# Substitutions in an antibody Fv against Arabidopsis glutaredoxin-C1

The target, glutaredoxin-C1 from Arabidopsis thaliana: MGSMFSGNRMSKEEMEVVVNKAKEIVSAYPVVVFSKTYCGYCQRVKQLLTQLGATFKVLELDEMSDGGEIQSALSEWTGQTTVPNVFIKGNHIGGCDRVMETNKQGKLVPLLTEAGAIADNSSQL

The starting Fv, with heavy (HC) and light (LC) variable domains: VH: EVQLLESGGGLVQPGGSLRLSCAASGIDLSEPSVMYWVRQAPGKGLEWIGSIDNIIEDITYYADSAKGRFTISRDNSKNTLYLQMNSLRAEDTAVYYCARDSGDDEPVLYLWGQGTLVTVSS VL: DIQMTQSPSSLSASVGDRVTITCQASESIKHRLVAWYQQKPGKAPKLLIYRADNLESGVPSRFSGSGSGTDFTLTISSLQPEDFATYYCQQNGNLLDIVLTFGGGTKVEIK

The two are predicted to dock like this:
Amino acid sequence: MGSMFSGNRMSKEEMEVVVNKAKEIVSAYPVVVFSKTYCGYCQRVKQLLTQLGATFKVLELDEMSDGGEIQSALSEWTGQTTVPNVFIKGNHIGGCDRVMETNKQGKLVPLLTEAGAIADNSSQL
Amino acid sequence: EVQLLESGGGLVQPGGSLRLSCAASGIDLSEPSVMYWVRQAPGKGLEWIGSIDNIIEDITYYADSAKGRFTISRDNSKNTLYLQMNSLRAEDTAVYYCARDSGDDEPVLYLWGQGTLVTVSS
Amino acid sequence: DIQMTQSPSSLSASVGDRVTITCQASESIKHRLVAWYQQKPGKAPKLLIYRADNLESGVPSRFSGSGSGTDFTLTISSLQPEDFATYYCQQNGNLLDIVLTFGGGTKVEIK
Repeated sequence: MGSMFSGNRMSKEEMEVVVNKAKEIVSAYPVVVFSKTYCGYCQRVKQLLTQLGATFKVLELDEMSDGGEIQSALSEWTGQTTVPNVFIKGNHIGGCDRVMETNKQGKLVPLLTEAGAIADNSSQL
Repeated sequence: EVQLLESGGGLVQPGGSLRLSCAASGIDLSEPSVMYWVRQAPGKGLEWIGSIDNIIEDITYYADSAKGRFTISRDNSKNTLYLQMNSLRAEDTAVYYCARDSGDDEPVLYLWGQGTLVTVSS
Repeated sequence: DIQMTQSPSSLSASVGDRVTITCQASESIKHRLVAWYQQKPGKAPKLLIYRADNLESGVPSRFSGSGSGTDFTLTISSLQPEDFATYYCQQNGNLLDIVLTFGGGTKVEIK
């Protein structure tokens, strides 16, 4: 019974299935935030996106039966083990620090607008 | 090796001021985190004094007992957190701890300094 | 601010006893964001339990936590000599304000 019982590791095949699920999720929405309900940094990212007027999809991994598997798959796919884990237009942006830095550089609103998450009012000109 | 080390405690008269330092080693305070000041009066319990969050900009939060008298700041070039205490009173006599969260996932006081004693007495 | 009423304030117990310490919050703690700390004289507190019932790495399995809403409990299933210390609960139920409240503490003494 030794080491075969040691953890929640997915087989290679199981991991591939969950990675593909994660990829389908991020491609289905302009913005995806993988989150946990008790995570303060997750709430800060959601607050920023809301203040910017963005539409975004939240997956609260701590409330999902396969949330642990999804988090493991995101780590395998992107190298990021933590939440929040943010995607815009299917592209991995990163965690809270990367989202905040992207916003500070003035690059976040253009990315959100290009993804269709924010209305482009300048088109009225 | 990751450490927080408080300094700057000592004896001060009521109405006086004191600045405490919390020097970090083995961690980089410029990385996103929440840091805390917690005090403990002799023979008493733990009291949260305030927090500083550097995710967006340095945002500070204070307990009612500290508002208007205490200021939390940090200097990333020195990897150091500060507590400026003004208008000190006898009831501010305590051991003062700095602490840091665990990073992104758990909002708990994970890493603690050893504490520094502040005595406010005439 | 959320107040944490911790009881008892002190207790005397023998090695091998089951010890139960409670905290009651003045309002419901969202997401069970309650932690428990152990403090020995002259030392900084040490994290034992986070998010109500998660055991911190390296903490003996005789420690456990439970609860939700306003009522939270720390249990030591079989008290050991090294467990004579003061225990504190702490809440962080409003993640946006980063405002913490500690319970008043429970001193566990040898009988």

Numbering is sequential along each chain, and antibody residues are marked HC or LC. Structures and binding effects are all computed, so however plausible, they remain predictions.

The site includes a target loop carrying T37, Y38 and C39, the helical stretch that follows with G40, Y41, Q43 and R44, and another helix bearing C96, D97 and M100. Initially, the light chain gathers around target Y38 and Q43. HC D53 forms a salt bridge with target R44, while HC I55 and I56 cover target M100. Each step is compared with the reference, the best design so far.

## Step 1: LC R51Y

With LC R51Y, the Fv is much less likely to bind, by the model. In CDR-L2, the arginine lies against target Y38 and hydrogen-bonds to it. The tyrosine variant cannot be placed reliably, so its contacts are unknown; a rigid ring may be a poor substitute for arginine's flexible reach.

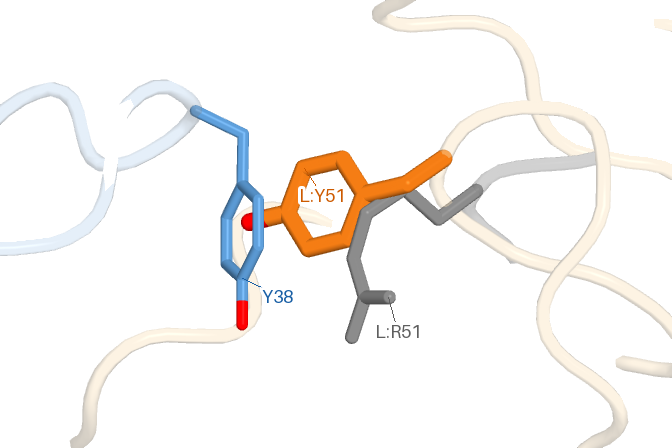
LC R51Y beside target Y38, with the old side chain gray, the new one orange and target residues blue. Only one of the repeated predictions is pictured each time, with dashes for its possible hydrogen bonds; the discussion ignores those that don't recur across predictions.

## Step 2: LC L96I

LC L96I lowers the predicted likelihood of binding. This CDR-L3 leucine rests against target Q43. Isoleucine branches nearer the backbone, which might disturb the fit, but the variant's pose is too uncertain to tell.

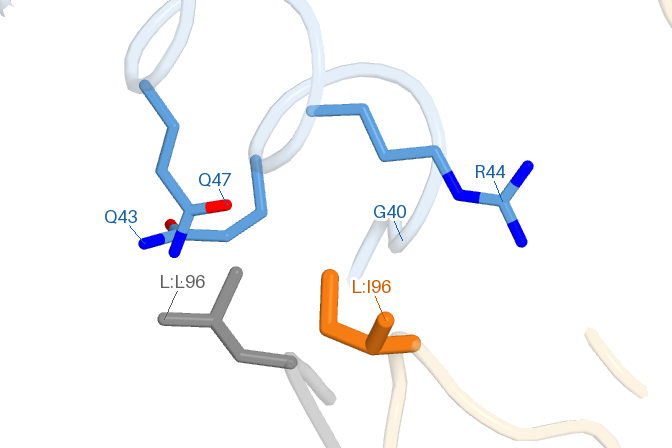
LC L96I with target G40, Q43, R44 and Q47.

## Step 3: HC E31R

The model rates HC E31R much more likely to bind. The CDR-H1 glutamate has no lasting target contact, whereas arginine forms a salt bridge with target D97. Replacing a negative charge with a positive one near that carboxylate probably explains the gain.

The interface also shifts: HC I56 meets target R44 and Q47, and HC D101 meets target Y41. HC I55 leaves target C96, and LC R51 loses its hydrogen bond to target Y38. This variant becomes the reference.

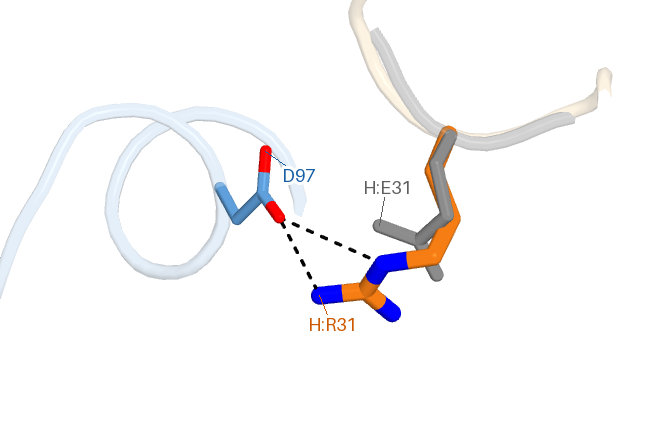
HC E31R and target D97, with the old binder laid onto the new pose.

## Step 4: LC H31Y

LC H31Y leaves the prediction about where it was. Histidine and tyrosine both sit against target T37 and Y38, suggesting that either ring serves at this CDR-L1 position. The reference keeps histidine.

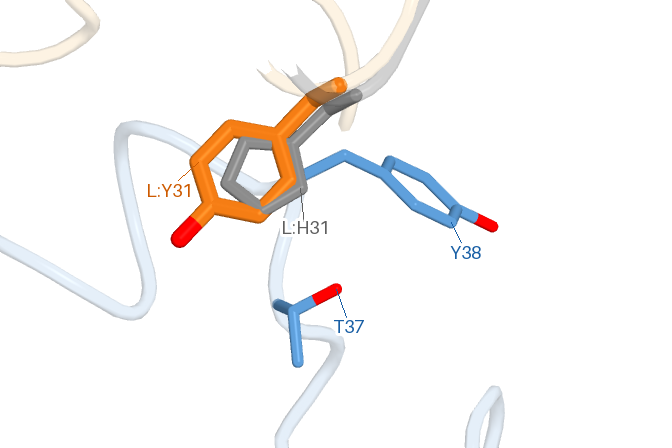
LC H31Y beside target T37 and Y38.

## Step 5: HC S33N

After HC S33N, binding is about as likely as before, by the model. Both small polar residues only graze target Y41 from CDR-H1. Elsewhere, HC D105 gains a salt bridge to target K36 and LC L96 loses contact with target R44. Serine stays.

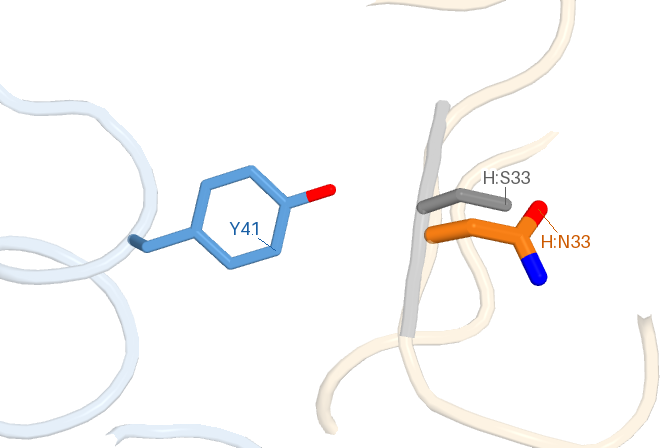
HC S33N near target Y41.

## Step 6: HC I55L

HC I55L makes predicted binding much less likely. The CDR-H2 isoleucine fits against target Y41 and R44; leucine keeps R44 and touches target M100 but gives up Y41. HC I56 also loses target R44 and Q47, and HC D101 its hydrogen bond to target Y41.

New contacts, from HC D105 to target K36 and LC L96 to target Q47, do not compensate. Since the two residues are isomers, shape seems to matter here beyond hydrophobicity.

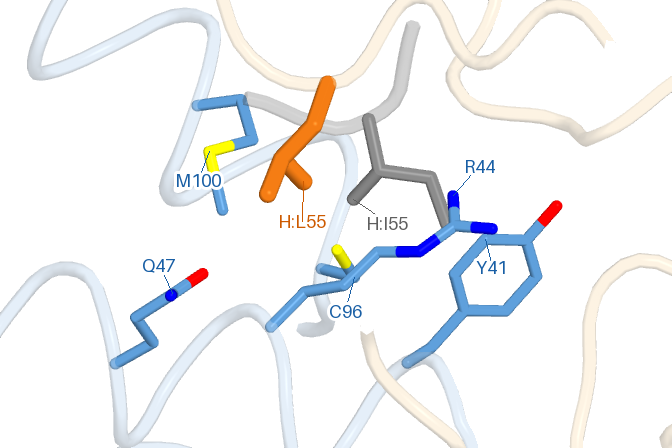
HC I55L among target Y41, R44, Q47, C96 and M100.

## Step 7: LC R51I

The LC R51I variant is less likely to bind, by the model. Isoleucine still touches target Y38, and the salt bridge from HC D105 to target K36 appears, so the contacts do not explain the drop. Arginine's length or its positive charge beside the aromatic ring may matter.

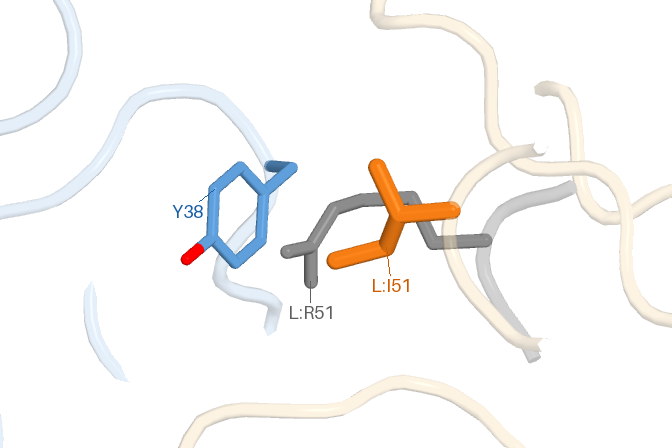
LC R51I beside target Y38.

## Step 8: LC I98Q

The modelled chance of binding falls with LC I98Q. At this CDR-L3 position, isoleucine and glutamine both merely brush target R44, leaving no evident reason for the loss.

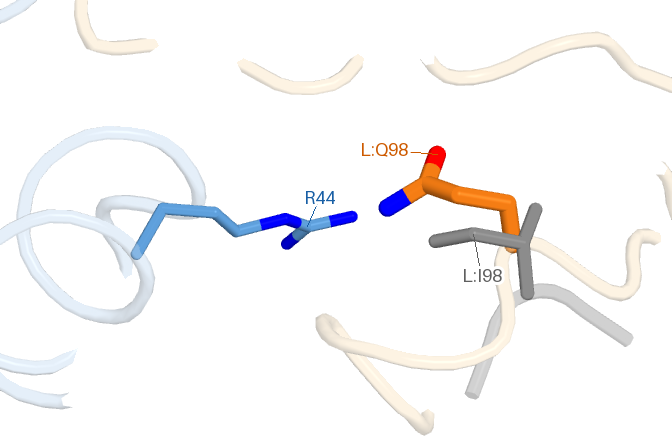
LC I98Q near target R44.

## Step 9: HC D105V

HC D105V makes no appreciable difference to the prediction. In CDR-H3, aspartate lies against target C39. Valine keeps that contact and adds one with target Y38, plus a backbone-to-backbone hydrogen bond to target G40. The negative charge appears dispensable, but the reference retains it.

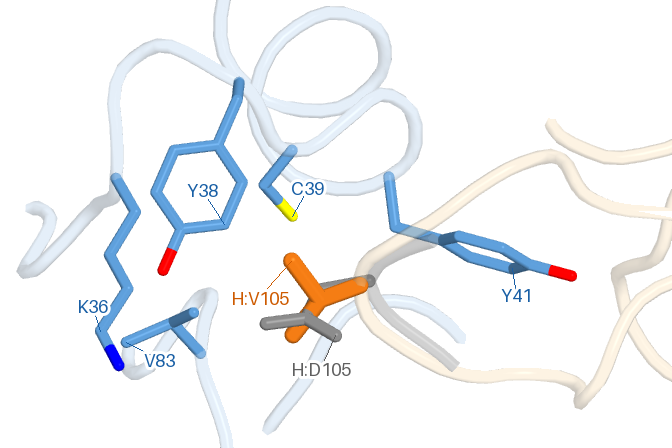
HC D105V with target K36, Y38, C39, Y41 and V83.

## Step 10: LC I98N

By the model, LC I98N is about as likely to bind as the reference. Asparagine hydrogen-bonds to target R44, which isoleucine only skims, and HC D105 again pairs with target K36. Exposed polar bonds must compete with water, which may be why these bring no net gain. Isoleucine stays.

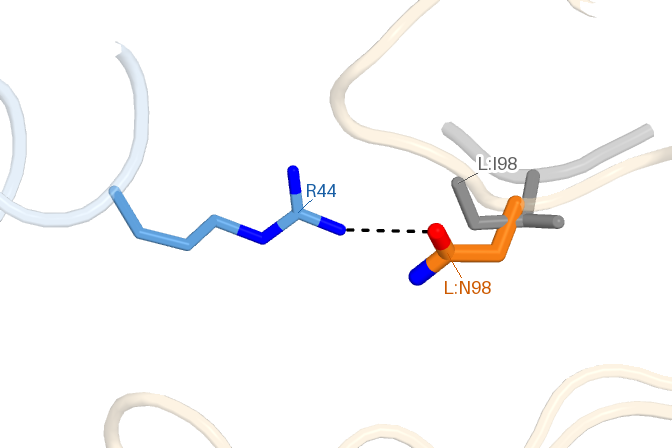
LC I98N beside target R44.

## Step 11: LC R51G

LC R51G leaves the Fv far less likely to bind in the model. Without a side chain, the position loses target Y38, and LC L95 also loses its backbone hydrogen bond to target R44. Tyrosine, isoleucine and glycine all fall short, suggesting that arginine offers something bulk alone cannot.

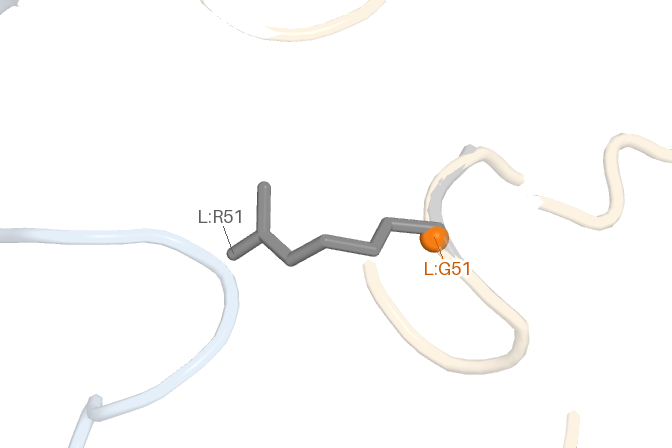
LC R51G, with the old binder laid onto the new pose and no target residue close enough to draw.

## Step 12: HC P32R

Predicted binding becomes much less likely with HC P32R. The CDR-H1 proline nestles against target D97 and M100, and its backbone hydrogen-bonds to target Y41. Arginine touches only Y41, without pairing with D97.

HC I55 and I56 lose target R44, and I56 also loses target Q47, although HC D53 gains a hydrogen bond to target Y41 and HC E57 a salt bridge to target K104. Proline's compact ring probably both fits the surface and steadies the loop.

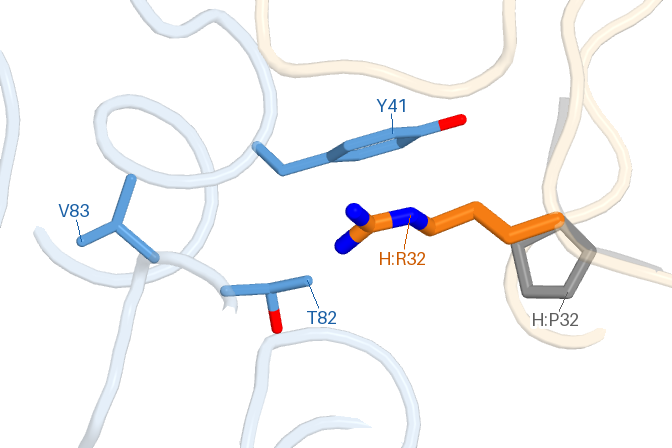
HC P32R with target Y41, T82 and V83, the old binder laid onto the new pose.

## Step 13: HC S33P

HC S33P sharply reduces the computed likelihood of binding. Serine's faint contact with target Y41 disappears, and HC P32 loses target D97. HC I55 moves from target R44 to C96 and D97, while HC I56 leaves target Q47. Since asparagine is tolerated here, proline's backbone constraint may be distorting the loop.

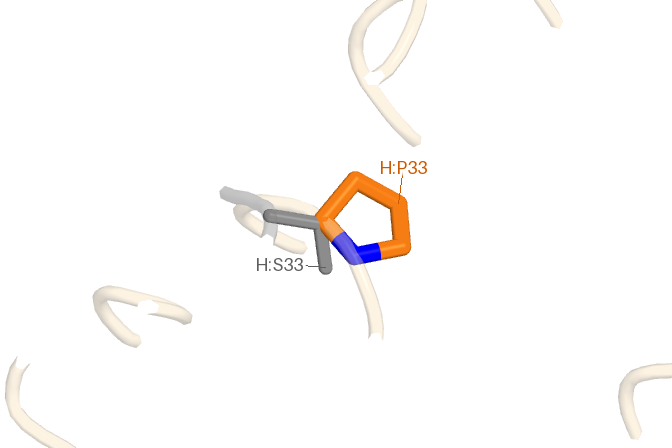
HC S33P, with the old binder laid onto the new pose and no target residue within drawing range.

## Step 14: HC E106I

With HC E106I, the design is more likely to bind, by the model. The CDR-H3 glutamate lies against target Y38; isoleucine instead settles against target G40, Y41 and R44. LC L96 also gains a backbone hydrogen bond to target R44.

A nonpolar side chain plausibly suits the exposed glycine, tyrosine ring and arginine stem, and costs less to bury than a carboxylate. This is the new reference.

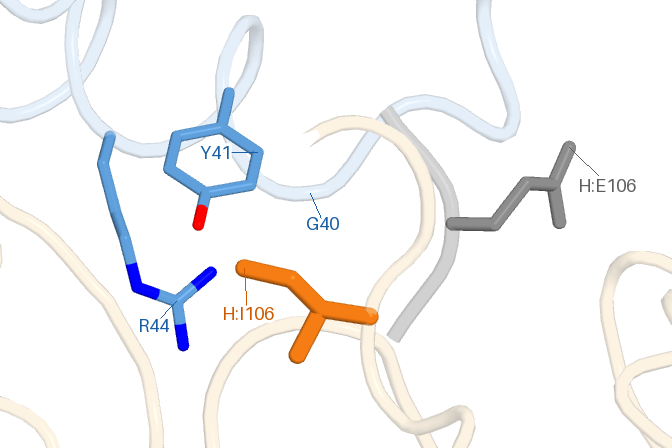
HC E106I with target G40, Y41 and R44, the old binder laid onto the new pose.

## Step 15: HC P32A

The model finds HC P32A much less likely to bind. Alanine keeps proline's contact with target D97 but not with target M100. Both replacements tried here give up M100 and the ring's rigidity, and either loss could be responsible.

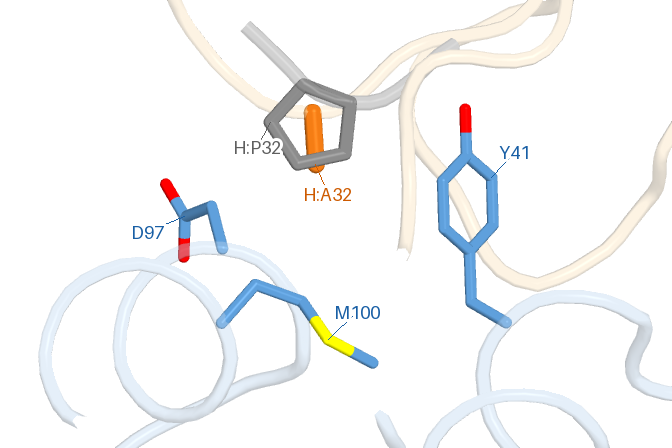
HC P32A with target Y41, D97 and M100.

## Step 16: HC P107F

HC P107F raises the predicted likelihood of binding. This CDR-H3 proline makes no persistent contact, whereas phenylalanine covers target G40, Y41 and R44. HC I106 shifts from target G40 and Y41 to Y38, and LC L95 also leaves G40. The broad ring probably suits this patch while freeing its neighbor to cover Y38. The substitution is kept.

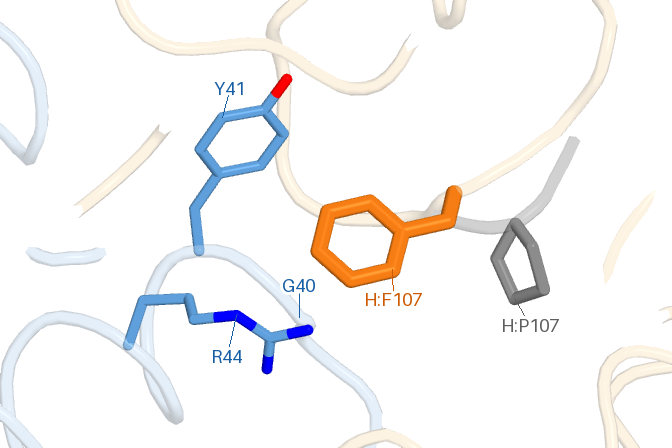
HC P107F beside target G40, Y41 and R44.

## The final design

The best design combines HC E31R, E106I and P107F. It is much more likely to bind than the starting Fv, by the model, and its interface is predicted with confidence.

Its sequences are: VH: EVQLLESGGGLVQPGGSLRLSCAASGIDLSRPSVMYWVRQAPGKGLEWIGSIDNIIEDITYYADSAKGRFTISRDNSKNTLYLQMNSLRAEDTAVYYCARDSGDDIFVLYLWGQGTLVTVSS VL: DIQMTQSPSSLSASVGDRVTITCQASESIKHRLVAWYQQKPGKAPKLLIYRADNLESGVPSRFSGSGSGTDFTLTISSLQPEDFATYYCQQNGNLLDIVLTFGGGTKVEIK

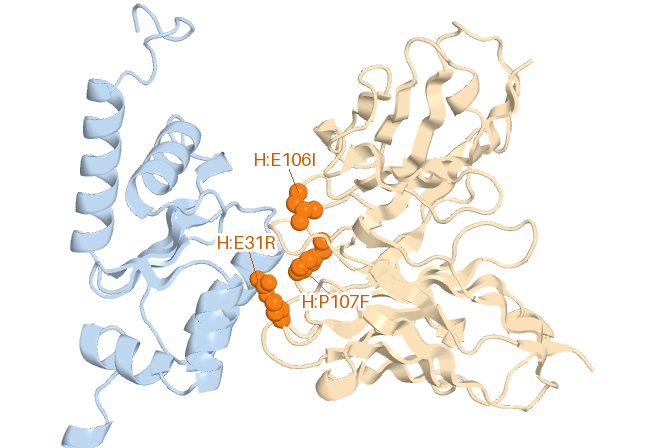
The final complex, with the target pale blue, the binder pale orange and side chains that differ from the start as orange spheres.

## What this target wants

The predictions favor a positive charge facing target D97, supplied by HC R31, and nonpolar cover over target Y38, G40, Y41 and R44, supplied by HC I106 and F107. Around that patch, HC D53 pairs with target R44 and HC D101 hydrogen-bonds to target Y41.

They also favor specific shapes: proline at HC 32 against target D97 and M100, isoleucine at HC 55 against target Y41 and R44, and arginine at LC 51 beside target Y38. Leucine is preferred at LC 96 near target Q43, though the reason is uncertain. LC 31 accepts histidine or tyrosine, and HC 105 aspartate or valine.

The model argues against glutamate at HC 31 or 106, proline at HC 33 and glutamine at LC 98. Even leucine–isoleucine swaps can be costly here, and an extra hydrogen bond or salt bridge does not by itself mean better predicted binding.